The target is a glycine reductase from a Bacilli bacterium, possibly a single domain of it: MILIVTNNPQVYEMCKDKNIIYLENQGFVDVLGKVRDLVHHNYMLLTHPLASNLMPDKTIYKTVILEQGSELDYGSLNVIEDAVFFASKVKRKLSTTLLTEDILEDMQLVDLEMVKDVLQEVMEG

The starting design is a minibinder of 67 residues: SSRRRREYPYLSEKGFEIMLEDAKEDLEIARKNGMSEEVQAVLKRNIITHKQIYDRLEAEREEALKQ

Predicted starting complex, target first:
């Protein structure tokens, strides 16, 4: 069973009738934490959690797609633990650049495009 | 424009530049912190993928505008 974990409203609107966990108004680190919990519950990563915009303070939107398995997938565990550890190292002050609604939509679009091929398989199945 | 989820998807130049610079900065942070080769490889790929996404969406927008 395929599971979508996202804080991205464009992904949510596309996939709201699918198996989805929508973390509305939550950040990149929150998405990673949820994905880590799911990997410990025998979900396997279908997309890399660091493939996308990766700036915890500026990377607002993140989508991760998983598949339910029957046992702990050590490959997925290693990948998500690396991602969580890297996220803990990324500390940047917000720049003075304002993030307009247009730029936020740009970030939503890139996140969606990064996972589009896997999402299309989910939408077809 | 941004209204209907950008009725035909495209990425603004400013949004692209911000995200591309962020992707480059992520790679530098990973190098400085000695992150694994796998982490550095995916971050390098993100830089390439951002450019590819921008170029593809721009080409699709230009094609759509001919209609």
């Amino acid at each position: 069973m395929i599971l979508i974990v996202t804080n991205n409203p464009q992904v949510y609107e596309m996939c709201k009738d699918k198996n989805i966990i929508y973390l509305e108004n939550q950040g990149f680190v929150d998405v990673l934490g949820k994905v880590r919990d799911l990997v410990h519950h025998n979900y396997m990563l279908l997309t890399h959690p660091l493939a996308s915009n990766l700036m915890p303070d500026k990377t607002i939107y993140k989508t991760v797609i998983l598949e339910q398995g029957s046992e702990l997938d050590y490959g997925s565990l290693n990948v998500i633990e690396d991602a969580v550890f890297f996220a803990s190292k990324v500390k940047r002050k917000l720049s003075t650049t304002l993030l307009t609604e247009d730029i936020l939509e740009d970030m939503q679009l890139v996140d969606l495009e990064m996972v589009k091929d896997v999402l299309q398989e989910v939408m077809e199945g | 424009s941004s209204r209907r989820r950008r009725e035909y998807p495209y990425l603004s130049e400013k949004g692209f530049e911000i995200m591309l610079e962020d992707a480059k900065e992520d790679l530098e942070i990973a190098r400085k912190n000695g992150m694994s080769e796998e982490v550095q490889a995916v971050l390098k790929r993100n830089i390439i993928t951002h450019k590819q996404i921008y170029d593809r969406l721009e080409a699709e927008r230009e094609e759509a505008l001919k209609q």

The site on the target combines a loop around H48 to M55, a helical face bearing F85 and F86, the neighboring V90 and R92, and a helix where I103, L109, V110 and M114 lie among the acidic D106 and E113. The binder meets it mainly with its second and third helices and the loop following its first. Every complex here is a computer model, and every outcome is a prediction drawn from it, not a measurement. Substitutions are always in the binder, and each candidate is built on and compared with the incumbent, the best design so far.

The first candidate is I29L+H50F, predicted to bind as tightly as the incumbent. In helix 2, I29 lies against target F86, K89, V90 and R92, whereas leucine keeps only V90. In helix 3, phenylalanine gives up the histidine's hydrogen bond to target N53 but still rests against that residue. Neither substitution is kept.

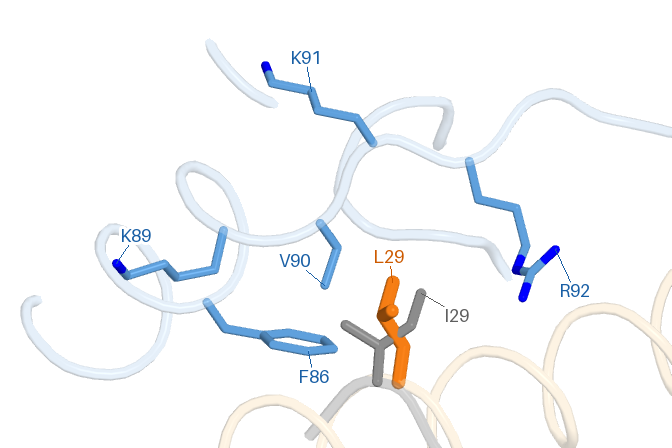
I29L beside target F86, K89, V90 and R92, with the old side chain gray, the new one orange and target residues blue. Throughout, dashed lines are the polar contacts of just the one model drawn; a bond that most other predictions lack is treated as absent in the text.

Introducing M19F+E38L is expected to lower binding. M19, in helix 2, fits among target N53, D106, M107 and V110, and the stiffer ring loses N53. Leucine at binder position 38 removes a like charge near target D82 but makes little contact of its own. A flexible chain may suit position 19 better.

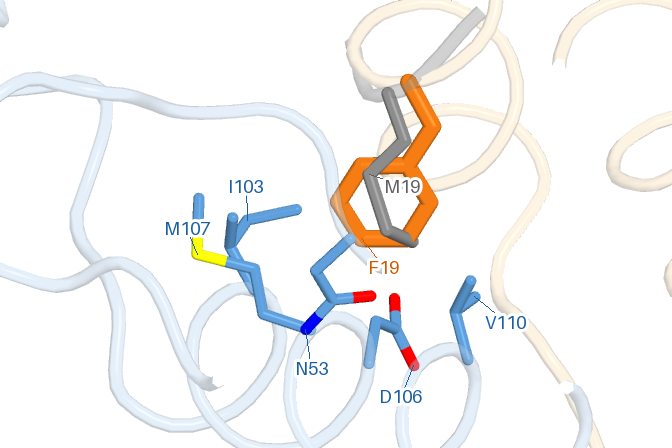
M19F among target N53, D106, M107 and V110.

Introduce L11Q+L57K and what you get is a predicted decline in binding. The binder's loop residue L11 sits against target D106 and V110, while glutamine only grazes D102 and D106. Lysine at the helix 3 position 57 still meets target L109. Both put polar groups by a hydrophobic patch, a plausible cost.

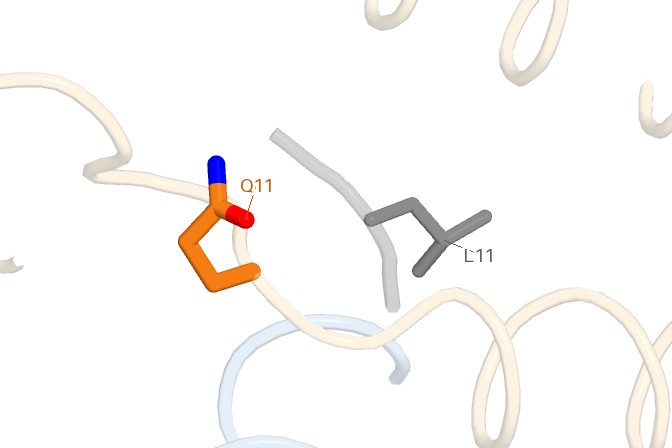
L11Q, with the old binder laid onto the new pose and no target residue near enough to draw.

The likely effect of I18D+I29F is that binding gets weaker. Aspartate abandons the contact that I18, in helix 2, makes with target I103, while F29 retains target F86, K89 and V90. The binder shifts, and its S12 loses its hydrogen bonds to target D106. A charge is probably a poor partner for I103.

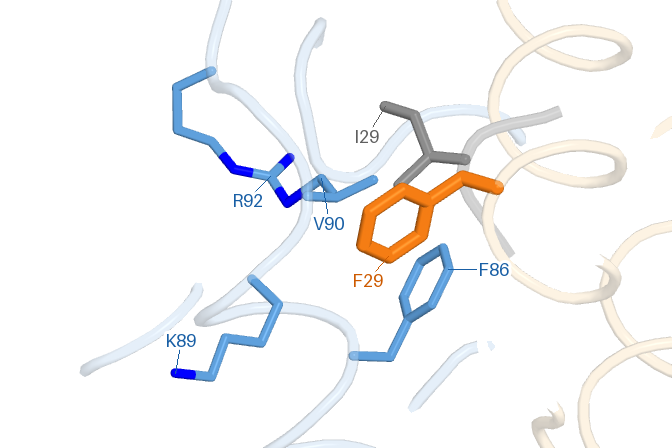
I29F with target F86, K89, V90 and R92.

Next comes D26F+V39L, modeled as an equally tight binder. In helix 2, phenylalanine trades the salt bridge to target R92 for broad contact with the target's N53 to P56 and V90. In helix 3, L39 adds target F86 to L50 and D82. The extra packing may only offset the lost polar bonds, and the incumbent stays.

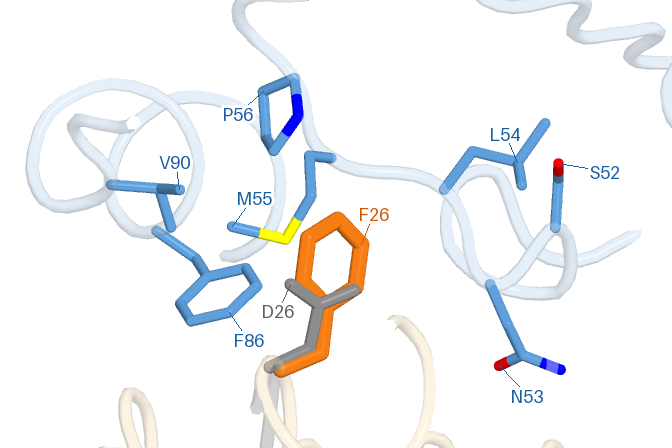
D26F against the target's S52 to P56, F86 and V90.

Introducing V39L+R56F is predicted to lower binding sharply. L39 makes the same contacts as before, but phenylalanine cannot replace the salt bridge from the binder's R56, in helix 3, to target E113. Since V39L appears in the preceding neutral pair, suspicion falls on losing the arginine.

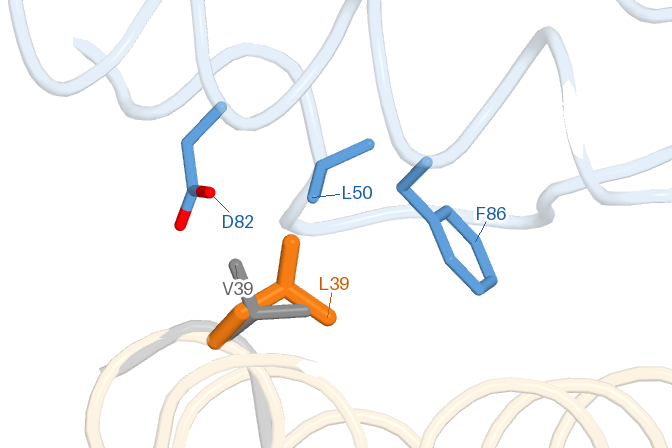
V39L near target L50, D82 and F86.

Introduce E25L+I53Y and the models show no real shift in binding. Leucine in helix 2 still touches target R92 but forfeits the salt bridge. Tyrosine in helix 3 reaches beyond target E113 to V110 and M114, while the binder's T49 loses M114 and its H50 loses V110. Contact seems redistributed more than gained.

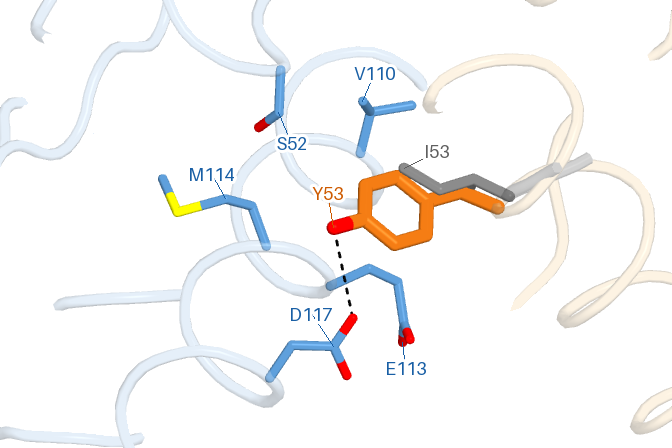
I53Y near target V110, E113, M114 and D117.

The likely effect of R6E+H50Y is that binding gets neither stronger nor weaker. Position 6, in helix 1, loses its salt bridge to target E105, but the binder's R5 takes it over. Tyrosine hydrogen bonds to the backbone of target S52 and N53, without a net benefit for the pair.

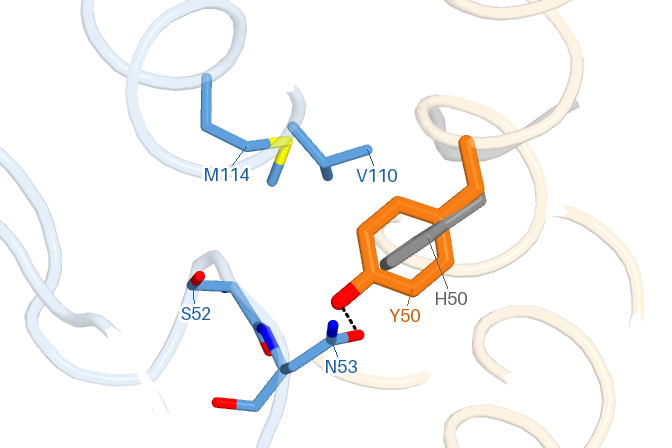
H50Y with target S52, N53, V110 and M114.

The candidate S12D+R56S is predicted to be a far looser binder. The binder's loop residue S12 hydrogen bonds to target D106 through both backbone and side chain; aspartate loses these bonds and brings acid toward acid. Serine at 56 is too short for target E113. The binder shifts, and either loss could be responsible.

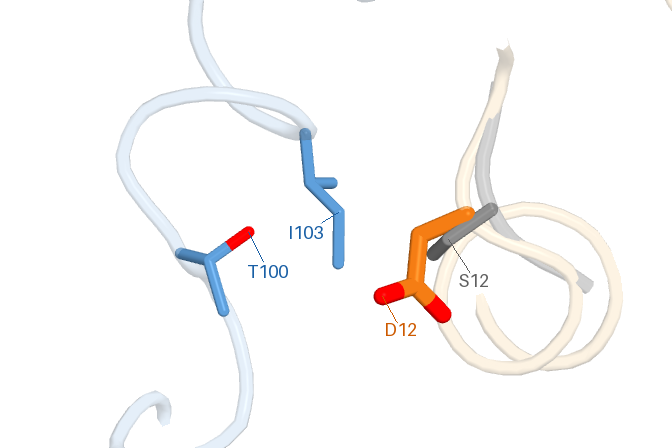
S12D near target T100 and I103, with the old binder laid onto the new pose.

Introducing S12T+N33Q is expected to raise binding. Threonine preserves serine's hydrogen bonds to target D106 and also packs against it, plausibly through the added methyl group. Glutamine in helix 2 keeps the contact with target K89, and the binder's E25 gains a salt bridge to target K93. The credit cannot be divided, and both substitutions enter the new incumbent.

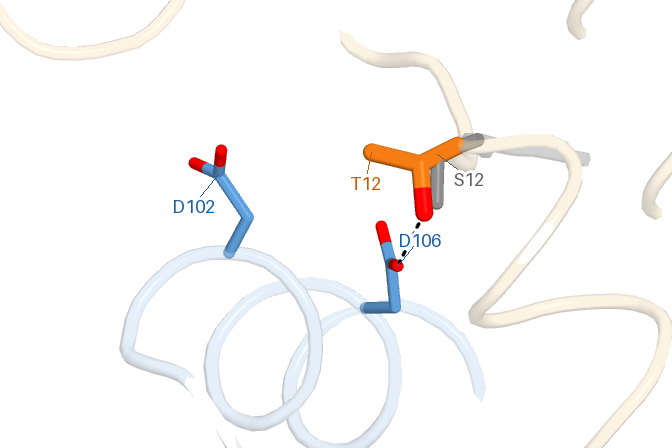
S12T beside target D102 and D106.

Introduce Y10L+L11A and what you get is a steep predicted decline. In the binder's loop, L10 contacts target L109 more firmly than tyrosine does. Alanine at 11, however, gives up leucine's packing against target D106, L109 and V110, offering just a backbone hydrogen bond to D106. It is probably too small to cover the patch.

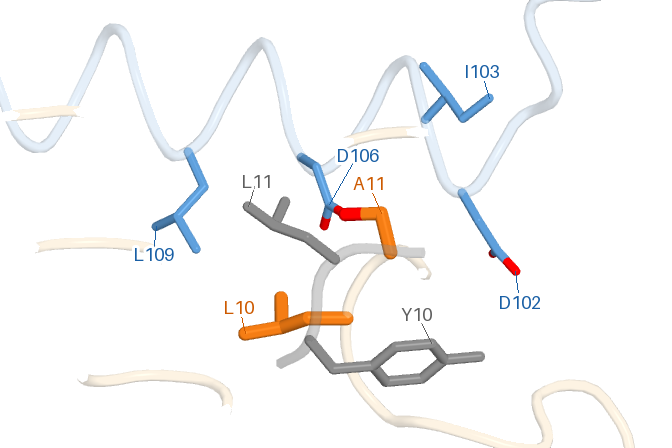
Y10L+L11A near target D102, I103, D106 and L109, with the old binder laid onto the new pose.

The likely effect of T12N+I18L is that binding gets much weaker. Asparagine loses threonine's hold on target D106, leucine loses isoleucine's on target T97 and I103, and the binder moves. Both substitutions look mild, which suggests that shape matters here as well as polarity.

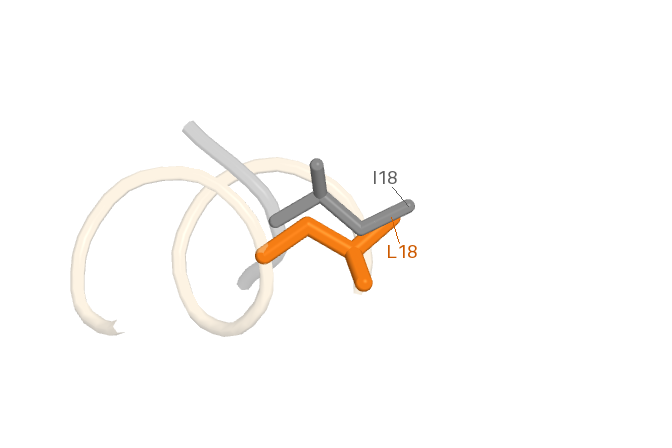
I18L, with the old binder laid onto the new pose and no target residue within drawing range.

With L11V+A30L, the resulting binder is modeled as far looser. Valine touches target D106 but falls short of L109 and V110. Leucine at 30, in helix 2, meets target F86 just as alanine does, so its bulk finds no new partner. Glutamine, alanine and valine at 11 all lose V110, pointing to a need for leucine's hydrophobic reach.

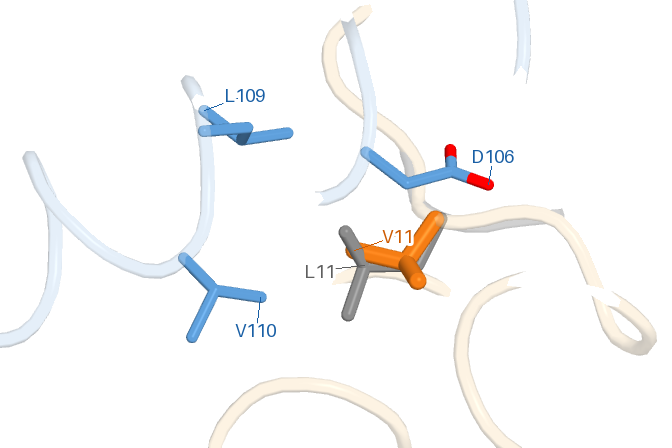
L11V with target D106, L109 and V110.

Introducing R6E+D26N should leave predicted binding intact. The binder's position 6 loses its links to target D102, E105 and D106. N26 stays against target L54 and F86, and the hydrogen bond to the L54 backbone passes to the binder's D22. Neither R6 nor the charge at 26 appears essential, and the incumbent is unchanged.

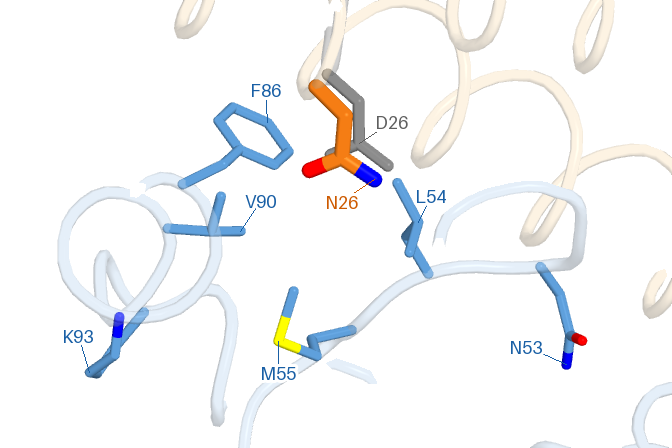
D26N near target L54, M55, F86 and V90.

Introduce I18V+N46Q and computed binding declines. Valine only brushes target I103. In helix 3, N46 hydrogen bonds to the backbone of target L50 and S52; the longer glutamine reaches target M114 but loses those bonds. One side chain seems too short and the other too long.

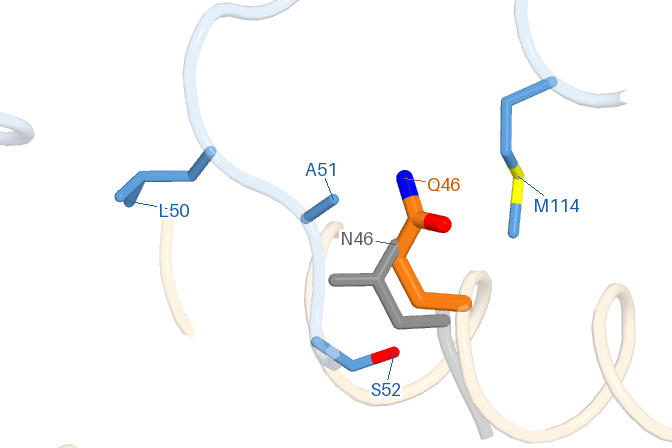
N46Q beside target L50, A51, S52 and M114.

The likely effect of M19H+R56N is that binding gets far weaker. Histidine keeps methionine's neighbors but sets a polar ring against target M107 and V110, and the backbone hydrogen bond to target N53 is gone. Asparagine at 56 loses target E113, as phenylalanine and serine do. Both could contribute.

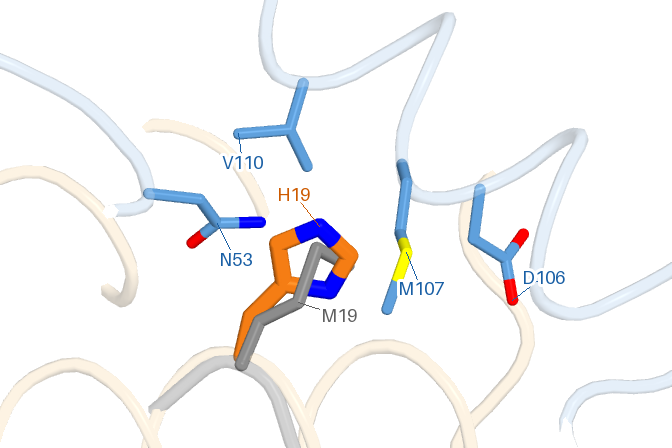
M19H among target N53, D106, M107 and V110.

Now D22G+I29L is evaluated, and the result is a predicted tighter binder. Glycine in helix 2 gives up contact with target M55, but its backbone hydrogen bonds to target R92, which also forms salt bridges with the binder's E25 and D26. L29 touches target K89 as well as F86 and V90. Removing the side chain at 22 may give R92 room to settle, though the leucine may help too. Both are carried forward.

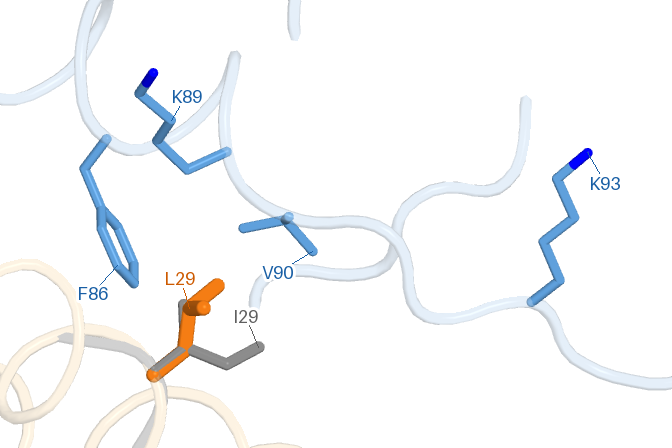
I29L with target F86, K89, V90 and K93.

Introducing G15L+H50Y is expected to lower binding severely. Leucine at the beginning of helix 2 presses on target I103 and D106, which glycine hardly touches, while the binder's P9 and L11 lose target L109 and its T12 loses a hydrogen bond to D106. Y50 again bonds to the target's loop backbone but loses V110. As H50Y is tolerated in an earlier pair, crowding at 15 is the likelier cause.

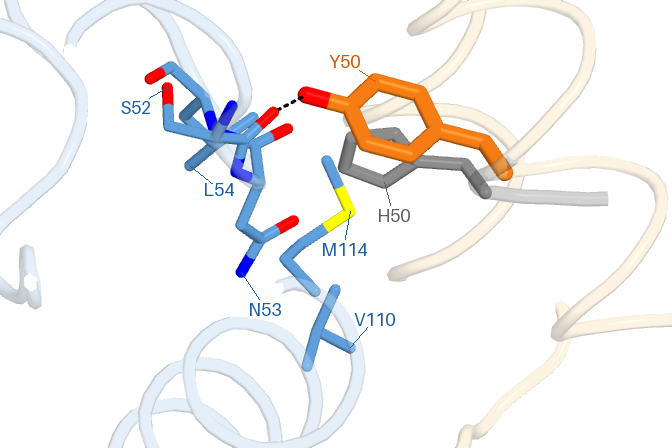
H50Y near target S52, N53, L54, V110 and M114.

Introduce G22P+R56K and what you get is a large predicted decline. Proline touches target R92 but loses the backbone hydrogen bond, and it tends to distort a helix. Lysine retains the salt bridge to target E113. Proline is thus the readier suspect, although every candidate replacing R56 fares much worse, so lysine cannot be cleared.

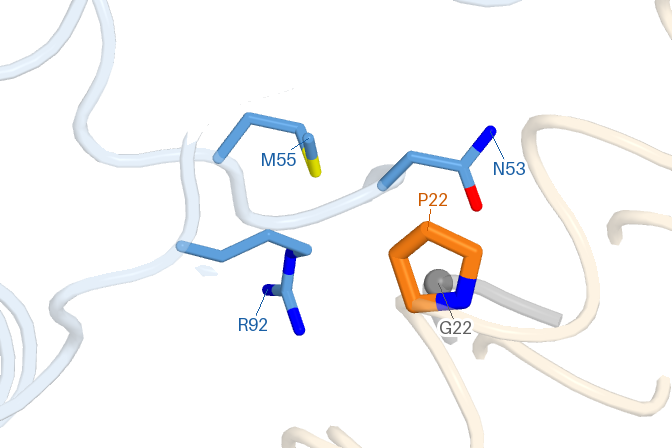
G22P with target N53, M55 and R92.

The best design overall carries S12T+D22G+I29L+N33Q and is predicted to bind far better than the starting design, with a confidently modeled interface: SSRRRREYPYLTEKGFEIMLEGAKEDLELARKQGMSEEVQAVLKRNIITHKQIYDRLEAEREEALKQ

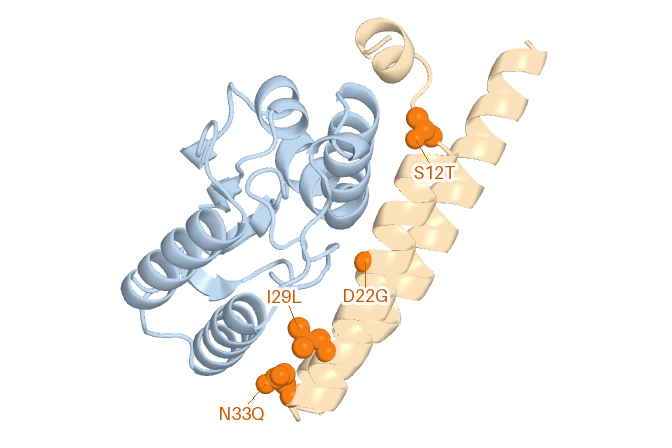
The final complex, with the target pale blue, the binder pale orange and side chains that differ from the start shown as orange spheres.

For this target, the predictions favor a snug fit along the helix bearing D106. That means leucine at binder position 11 over target L109 and V110, a small hydroxyl side chain at 12 for D106, little bulk at 15, isoleucine at 18 against I103, and flexible methionine at 19. Around target R92, they favor glycine at binder position 22, with acids at 25 and 26 in the best design, and leucine at 29 beside F86 and V90. Helix 3 does best keeping N46 for the target's loop backbone and R56 for target E113.

Binder positions 6, 26, 39, 50 and 53 appear more forgiving, though extra contact alone brings no predicted gain. The models argue against shrinking or polarizing position 11, placing an acid at 12 or 18, putting rings at 19 or proline at 22, and removing the positive charge at 56. Because substitutions are tested in pairs, each of these preferences remains an inference.